User: The target is the heme-degrading monooxygenase HmoA from Actinomycetes.

Target sequence: MALEIALIDVVAGQEEAFEAAYREARRQLTAAGALSIRMTRGIETPTRFVLLVEWDSVETHEAFRAGEGFPIWRGLIGPHFANAPHVEHFNDVEG

Starting nanobody sequence: QVQLQESGGGLVQAGGSLRLSCAASGNISSINLMGWYRQAPGKEREFVAAINKLGRTFYADSVKGRFTISRDNAKNTVYLQMNSLKPEDTAVYYCASIDLDYWGQGTQVTVSS

In silico complex, binder last:
Amino acid sequence: MALEIALIDVVAGQEEAFEAAYREARRQLTAAGALSIRMTRGIETPTRFVLLVEWDSVETHEAFRAGEGFPIWRGLIGPHFANAPHVEHFNDVEG
Amino acid sequence: QVQLQESGGGLVQAGGSLRLSCAASGNISSINLMGWYRQAPGKEREFVAAINKLGRTFYADSVKGRFTISRDNAKNTVYLQMNSLKPEDTAVYYCASIDLDYWGQGTQVTVSS
Repeated sequence: MALEIALIDVVAGQEEAFEAAYREARRQLTAAGALSIRMTRGIETPTRFVLLVEWDSVETHEAFRAGEGFPIWRGLIGPHFANAPHVEHFNDVEG
Repeated sequence: QVQLQESGGGLVQAGGSLRLSCAASGNISSINLMGWYRQAPGKEREFVAAINKLGRTFYADSVKGRFTISRDNAKNTVYLQMNSLKPEDTAVYYCASIDLDYWGQGTQVTVSS
């Protein structure tokens, strides 16, 4: 199991449009095998969002990025990015 | 950094054809999925077509059978052959390195009736 963290800065003034686009686009993640999906908006910096996605492996996330759902996902949310998202994967720390 | 440069846009009558090109340059070693999006006035940007390094292609339903995407990996160039063009295909067409989130400046395609 791998947790994807994507830090997304959105163009100022487009936050609500980004949220609406995400609500439409998230089914592409589910269809690709995302185990859970959580989108969060910054309190201190409301133009900053963090997407959290659980995948069974990094390879499953990479397969999504290579498949037909990814162009649809990126086309919906990508126009709202102020810069390229920062994406990393993490393992659980037990306890 | 990656730069994407579109070319081949223009004015064409309905039923006609155009071929768009997108040349990638800069630090391109990690580019895999390349494609085309379009945006008409007052509408959101929408997916048109994509192709990966292995040549697998993906198309929006609205263009299947009319548009063909192809790729020359040696030239780092992607092509969009647009046939049987319709007025609703009128838009600015953007080339993208989809997985790396790089975009070209866009090229205008106008289809007159």

Expert: All structures and effects on binding described here are computed predictions, not measurements.

User: What does D101M do in the binder's CDR3?

Expert: Asp101 has no contacts to compare, since the starting design has no reliable placement on the target. The substitution is predicted to be helpful, and this mutant becomes the working design. Met101 rests against the target's Arg74, Gly78 and Phe81, a patch that probably suits a flexible, nonpolar chain better than a short, charged one.

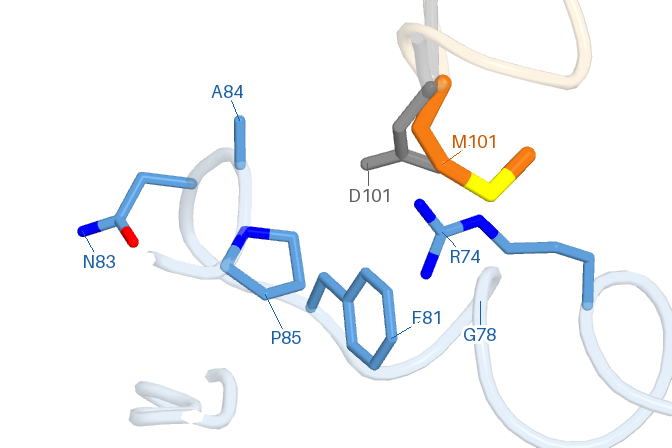
D101M near target Arg74, Gly78 and Phe81, with the old side chain gray, the new one orange and target residues blue. Here and below, any dashes link polar atoms that lie close in one sampled model; a bond that most other predictions lack is treated as absent in the text.

User: What about L33F in CDR1?

Expert: Leu33 lies against the target's helical Phe70 and Pro71. The modelled interface improves, and the substitution is kept. Phe33 retains both partners and adds target Arg65, Ala66 and Gly67, while binder Asn52 gains a hydrogen bond to the Ala66 backbone. The broad ring seems to cover more of this surface than leucine can.

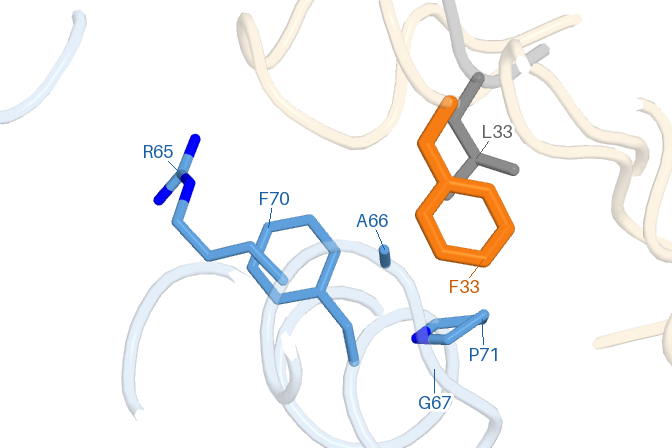
L33F beside target Arg65, Ala66, Gly67, Phe70 and Pro71.

User: And F33E at the same position?

Expert: Phe33 spans target Arg65, Ala66, Gly67, Phe70 and Pro71. Glutamate is computed to be highly unfavorable, leaving no dependable pose, so phenylalanine stays. A carboxylate likely pays heavily for shedding water beside the target's nonpolar rings.

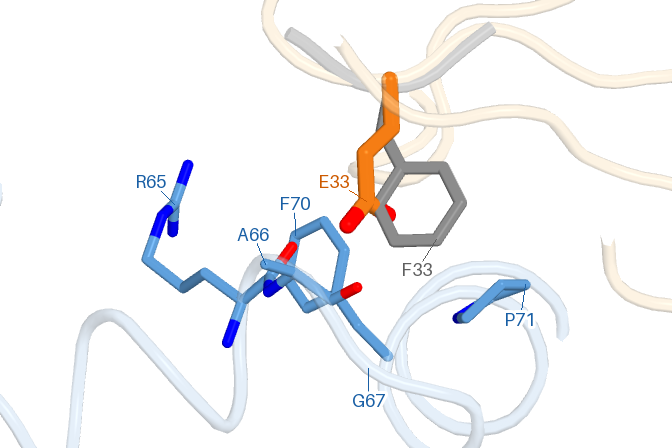
F33E overlaid on the earlier pose, near target Ala66, Phe70 and Pro71.

User: How does I98Q/D99R in CDR3 fare?

Expert: Ile98 touches target Phe70, Pro71 and Arg74, Asp99 touches Phe70, and both hydrogen-bond to Arg74 through their backbones. The modelled interface deteriorates sharply, and the mutant, which cannot be placed reliably, is dropped. Glutamine may weaken nonpolar packing, or the new arginine may repel target Arg74, but their effects cannot be separated.

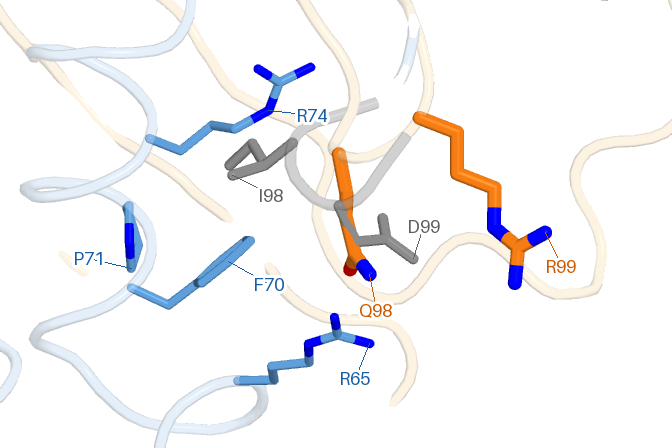
I98Q/D99R with target Arg65, Phe70, Pro71 and Arg74.

User: What happens with F58N in CDR2?

Expert: Phe58 leans on the target loop at Gly67 and Glu68. The substitution is predicted to be very harmful and is not kept. The binder's position becomes uncertain, perhaps because a small amide cannot replace the broad face of a ring.

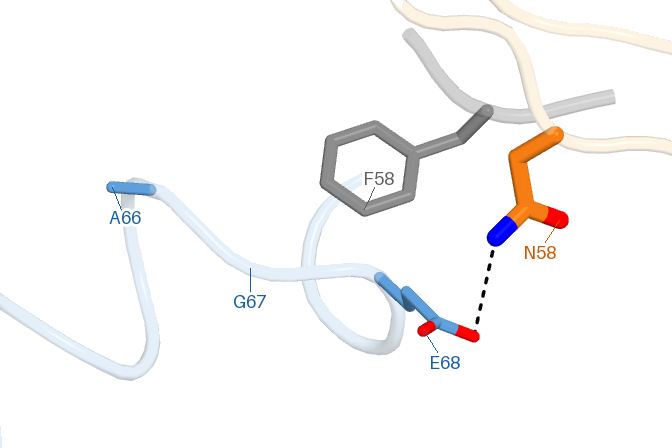
F58N near target Ala66, Gly67 and Glu68.

User: What about F33Y/M101L?

Expert: In the working design, Phe33 covers target Arg65 through Gly67, Phe70 and Pro71, while Met101 touches Phe81. The pair is computed to be unfavorable and is set aside. Tyr33 keeps target Phe70 and Pro71 and hydrogen-bonds to the backbones of Arg65 and Ala66, and Leu101 meets target Arg74, Gly78 and Phe81. However, binder Asn52 loses its bond to Ala66. The hydroxyl may compete for that backbone, though either substitution could be responsible. Extra hydrogen bonds do not guarantee a better design.

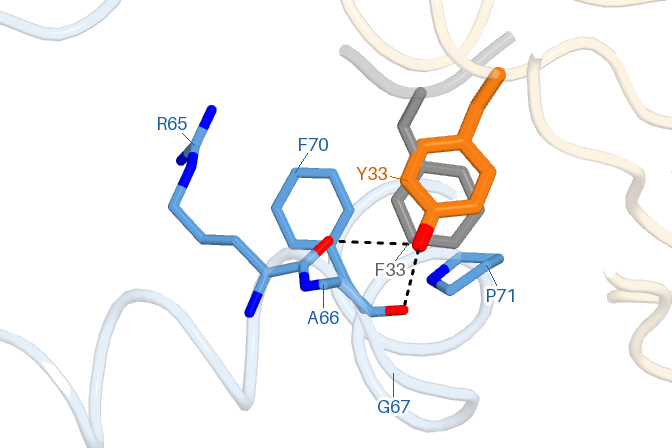
F33Y among target Arg65, Ala66, Phe70 and Pro71.

User: How does N52K/F58L/D99P compare?

Expert: In CDR2, Asn52 bonds to the target's Ala66 backbone and Phe58 contacts Gly67 and Glu68. In CDR3, Asp99 meets target Phe70 and bonds through its backbone to Arg74. The modelled interface deteriorates greatly, with no trustworthy pose, and the working design stands. Proline lacks a backbone NH and could distort CDR3, but losing the ring at 58 or lengthening residue 52 may matter as much.

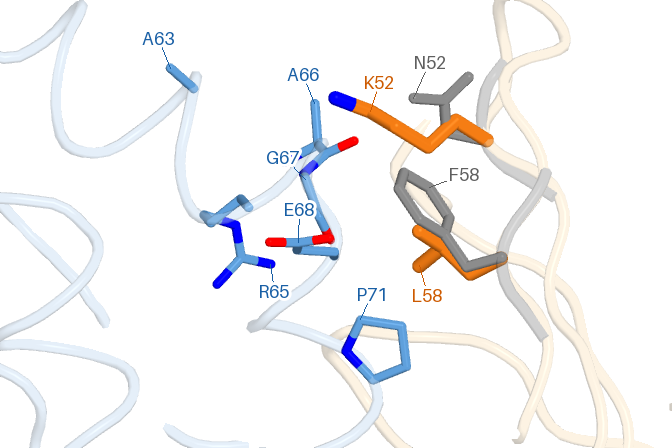
N52K/F58L overlaid on the earlier pose, near target Ala66, Gly67 and Glu68.

User: And N32Y/M101G?

Expert: Asn32 in CDR1 only grazes target Arg65 and Ala66, and Met101 contacts target Phe81. This mutant is predicted to be harmless but no better, so it is not adopted. Tyr32 settles on target Ala66, while Gly101 just brushes Arg74. A gain may offset a loss, or neither side chain may matter much in this setting.

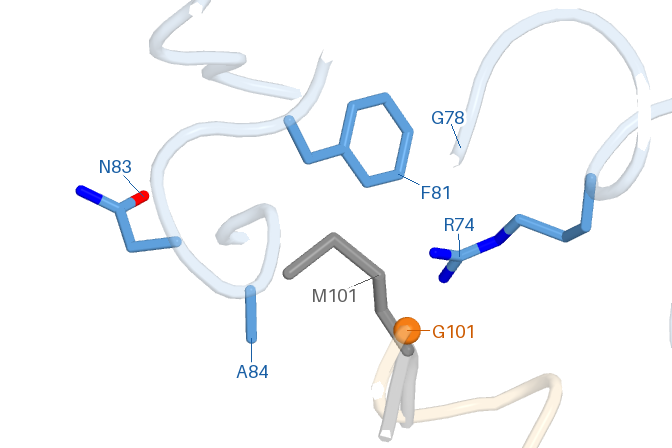
M101G near target Arg74, Gly78 and Phe81.

User: What does A50P do?

Expert: Ala50 in CDR2 sits against target Pro71. Proline is computed to be strongly unfavorable, so alanine remains. No clear binding arrangement emerges, possibly because proline disturbs the strand supporting CDR2.

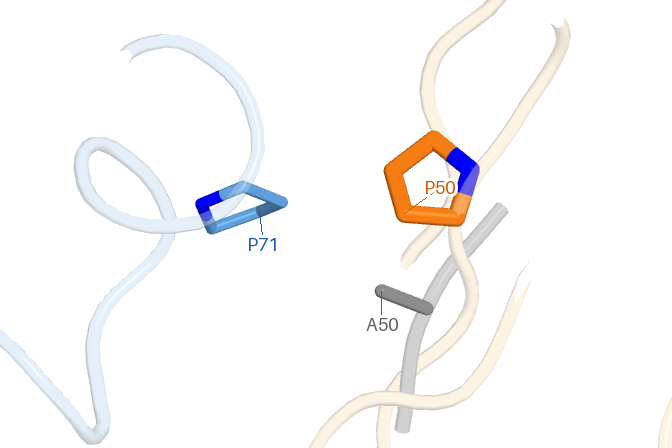
A50P beside target Pro71.

User: What about F33A?

Expert: Phe33 reaches target Arg65 through Gly67, plus Phe70 and Pro71. Trimming it to alanine is predicted to be very harmful, and the ring stays. The pose becomes unreliable even without an added charge, which suggests that the ring's packing surface itself matters.

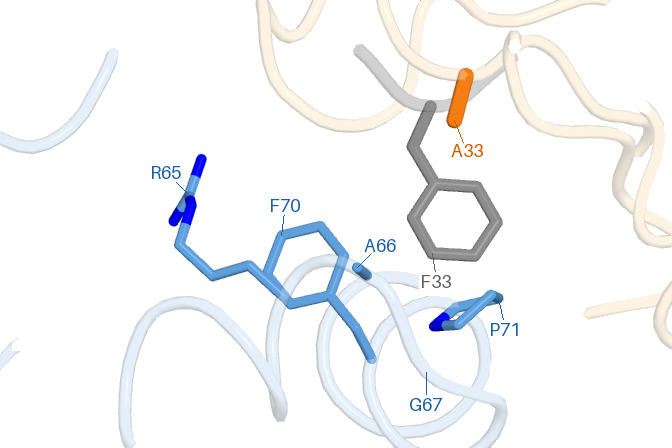
F33A with target Arg65, Ala66, Gly67, Phe70 and Pro71.

User: How does D99N turn out?

Expert: Asp99 contacts target Phe70, and its backbone bonds to Arg74. The modelled interface deteriorates severely, leaving the binder without a settled position, and the mutant is discarded. Losing a negative charge near the target's arginines might contribute, but the contacts do not explain so large an effect.

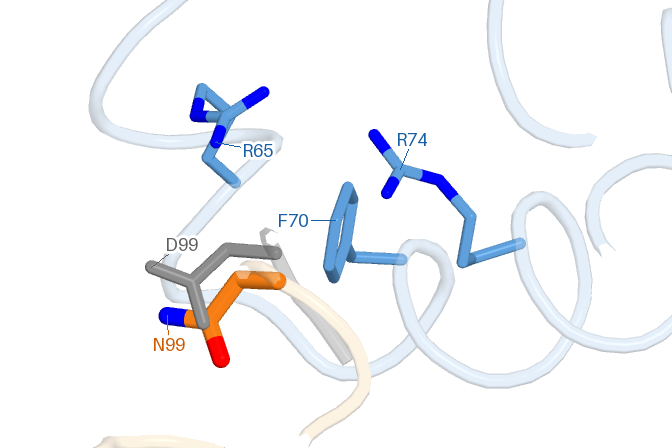
D99N near target Arg65, Phe70 and Arg74.

User: And N32E/D99T?

Expert: Asn32 skims target Arg65 and Ala66, while Asp99 has its contact with target Phe70 and its backbone bond to Arg74. The pair is computed to be favorable, and both substitutions enter the working design. Glu32 makes no consistent contact, and Thr99 only brushes target Arg65, Phe70 and Arg74, so the contacts leave the gain unexplained. Position 99 evidently need not be acidic here. Unlike D99N, this pair preserves net charge, which might matter, but neither substitution can be credited alone.

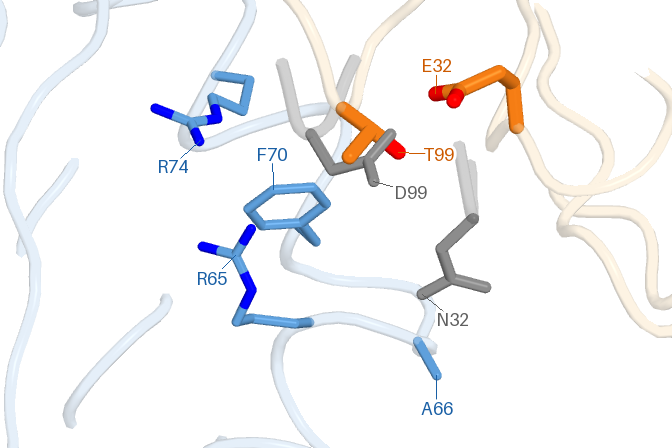
N32E/D99T with target Arg65, Ala66, Phe70 and Arg74.

User: What happens with F58K/I98L?

Expert: Phe58 rests on target Gly67 and Glu68, and Ile98 on target Phe70, Pro71 and Arg74. The combination is predicted to be highly harmful and is not carried forward. It yields no credible pose, which could reflect the missing ring, leucine's different branching, or both.

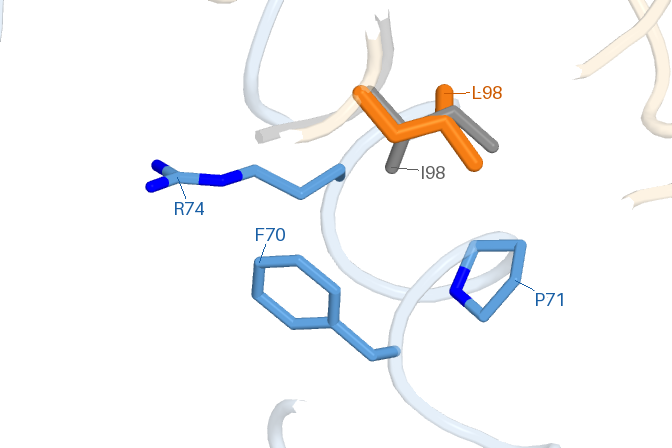
I98L overlaid on the earlier pose, near target Phe70, Pro71 and Arg74.

User: What about F58R alone?

Expert: Phe58 again starts against target Gly67 and Glu68. Arginine is computed to be very unfavorable, and the working design is unchanged. Although arginine could in principle pair with Glu68, the binder has no reliable placement. As with asparagine, the likely problem is lost aromatic packing.

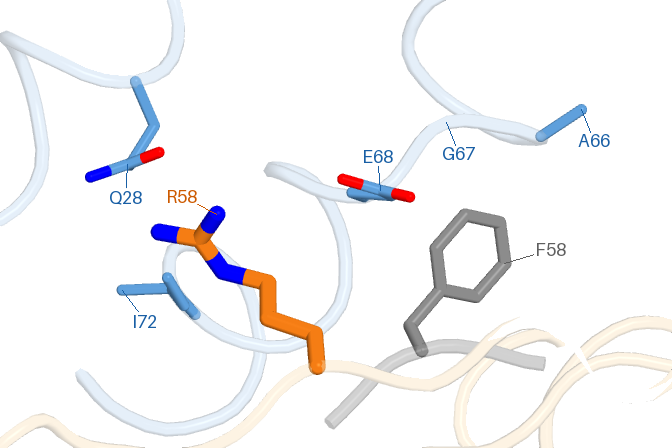
F58R near target Ala66, Gly67, Glu68 and Ile72.

User: What does R56G do in CDR2?

Expert: Arg56 has no regular partner on the target. The substitution is predicted to be harmless, with no clear gain, and Arg56 stays. Gly56 also lacks a partner, and binder Met101 loses its contact with target Phe81. The side chain at 56 appears to contribute little.

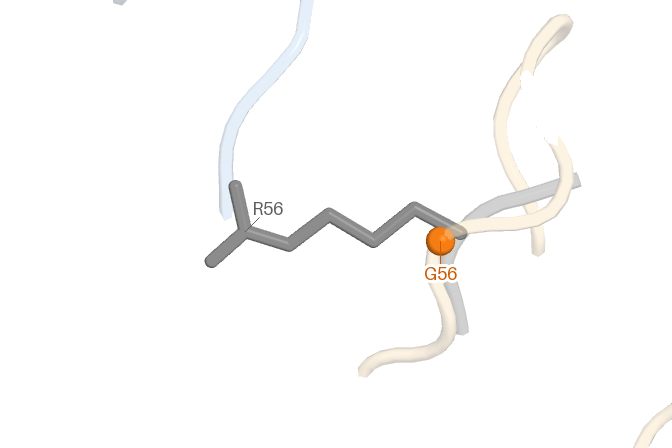
R56G, with no target residue close enough to be drawn.

User: And A50D?

Expert: Ala50 touches target Pro71. With aspartate the modelled interface deteriorates drastically, so alanine is retained. The pose is uncertain, plausibly because a larger, charged group fits poorly against the proline ring.

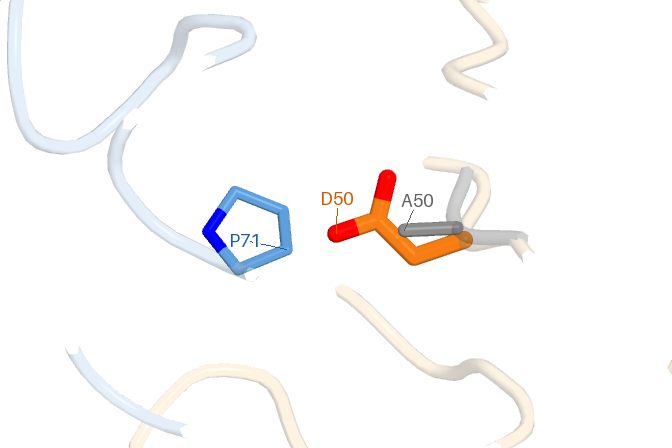
A50D overlaid on the earlier pose, beside target Pro71.

User: How does F33I/A50V/F58Y fare?

Expert: Phe33 now contacts target Arg65, Ala66, Phe70 and Pro71, Ala50 meets target Pro71, and Phe58 meets target Gly67 and Glu68. The mutant is computed to be strongly unfavorable and is dropped, with no dependable pose. Isoleucine may cover less than the ring did, and valine may crowd Pro71. Tyrosine's own effect cannot be read from this combination.

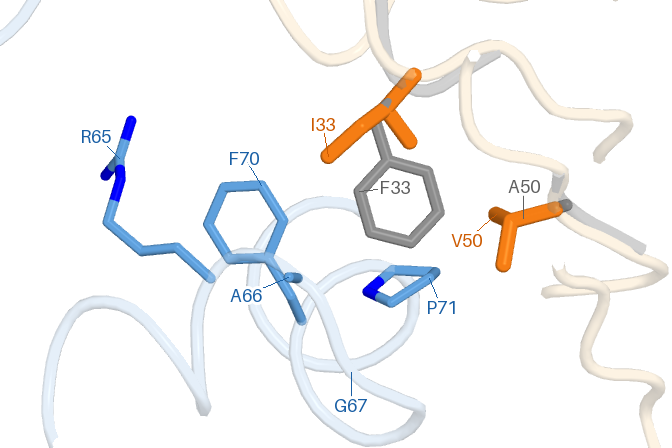
F33I/A50V overlaid on the earlier pose, near target Ala66, Phe70 and Pro71.

User: What about A50L/I98L?

Expert: Both Ala50 and Ile98 touch target Pro71, and Ile98 also reaches Phe70 and Arg74. The pair is predicted to be very harmful, and neither substitution is kept. The binder cannot be positioned with confidence. Crowding at 50 is a reasonable guess, but I98L appears in two poor mutants and may share the blame.

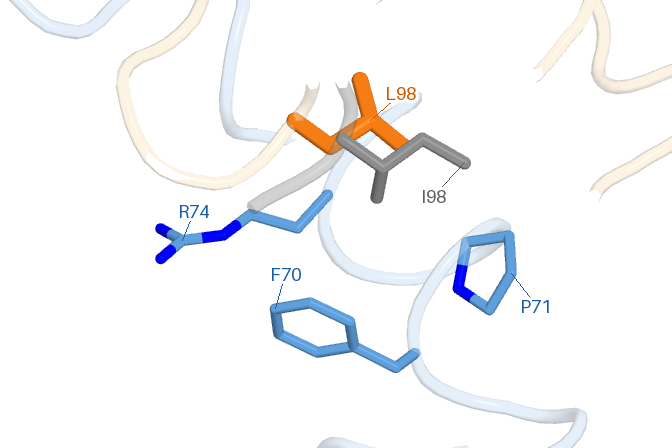
I98L overlaid on the earlier pose, with target Phe70, Pro71 and Arg74.

User: How does N52G/R56G/F58Y compare?

Expert: Asn52 bonds to the target's Ala66 backbone, Arg56 has no consistent contact, and Phe58 lies on target Gly67 and Glu68. The modelled interface improves, and all three substitutions join the working design.

The pose shifts: Tyr58 now rests on target Pro71, while neither glycine holds a contact. Binder Glu32 reaches target Ala66. In the binder's framework, Tyr37 moves its hydrogen bond from the backbone of target Pro71 to that of Arg74 and trades packing on Gly75 for Pro79, while Phe47 leaves Pro71. The glycines may let CDR2 resettle with an aromatic ring still at 58. R56G alone changes little, but the individual contributions here are unresolved.

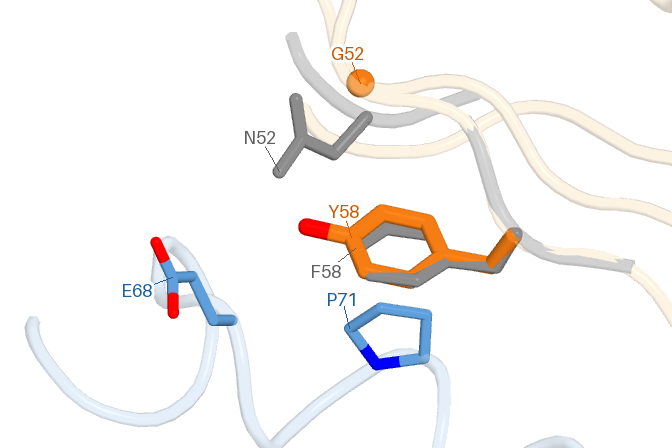
N52G/F58Y near target Glu68 and Pro71, with the old binder overlaid on the new pose.

User: Which design is best overall?

Expert: It is the one carrying N32E/L33F/N52G/R56G/F58Y/D99T/M101 in place of the starting residues, with Met101 coming from D101M. Its modelled interface is far better than the starting design's, though predicted with only moderate confidence.

Final sequence: QVQLQESGGGLVQAGGSLRLSCAASGNISSIEFMGWYRQAPGKEREFVAAIGKLGGTYYADSVKGRFTISRDNAKNTVYLQMNSLKPEDTAVYYCASITLMYWGQGTQVTVSS

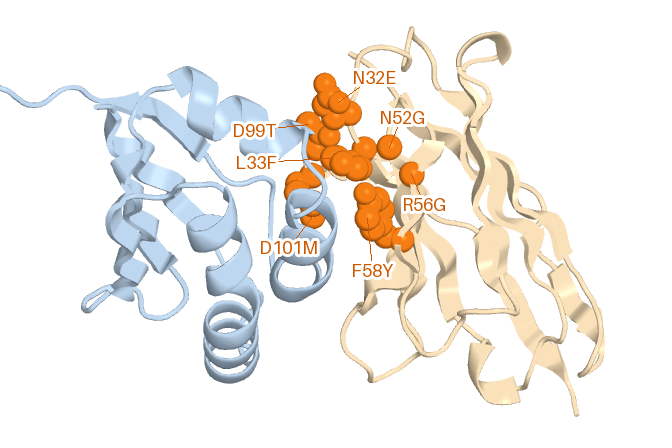
The final complex, with the target pale blue, the binder pale orange and side chains that differ from the start as orange spheres.

User: What does this target want from a binder?

Expert: The predictions favor nonpolar packing around the target's Phe70, Pro71 and Arg74, supported by hydrogen bonds involving the backbone. On the binder, that means phenylalanine at 33, covering target Ala66, Phe70 and Pro71, and an aromatic ring at 58, where tyrosine meets Pro71. Small alanine is preferred at 50, and glycines are accommodated at 52 and 56.

In CDR3, the predictions favor keeping Ile98, although it is only ever changed alongside other residues. It packs against target Arg74 and bonds to it through its backbone, while the backbone of Thr99, favored together with Glu32, bonds to target Arg65 and Arg74. Methionine is preferred over aspartate at 101, where it reaches target Arg74, Gly78, Phe81, Ala84 and Pro85, though glycine is tolerated in one pairing.

The binder's framework also takes part. Tyr37 bonds to the target's Arg74 backbone and touches Pro79, Arg45 bonds to the backbones of target Pro79 and Phe81, and Glu44 and Phe47 rest on target Gln14 and Gly75, respectively.

The predictions argue most directly against glutamate or alanine at 33, asparagine or arginine at 58, proline or aspartate at 50, and asparagine at 99. The safest reading is to preserve the aromatic surfaces and keep charged side chains off the target's Pro71.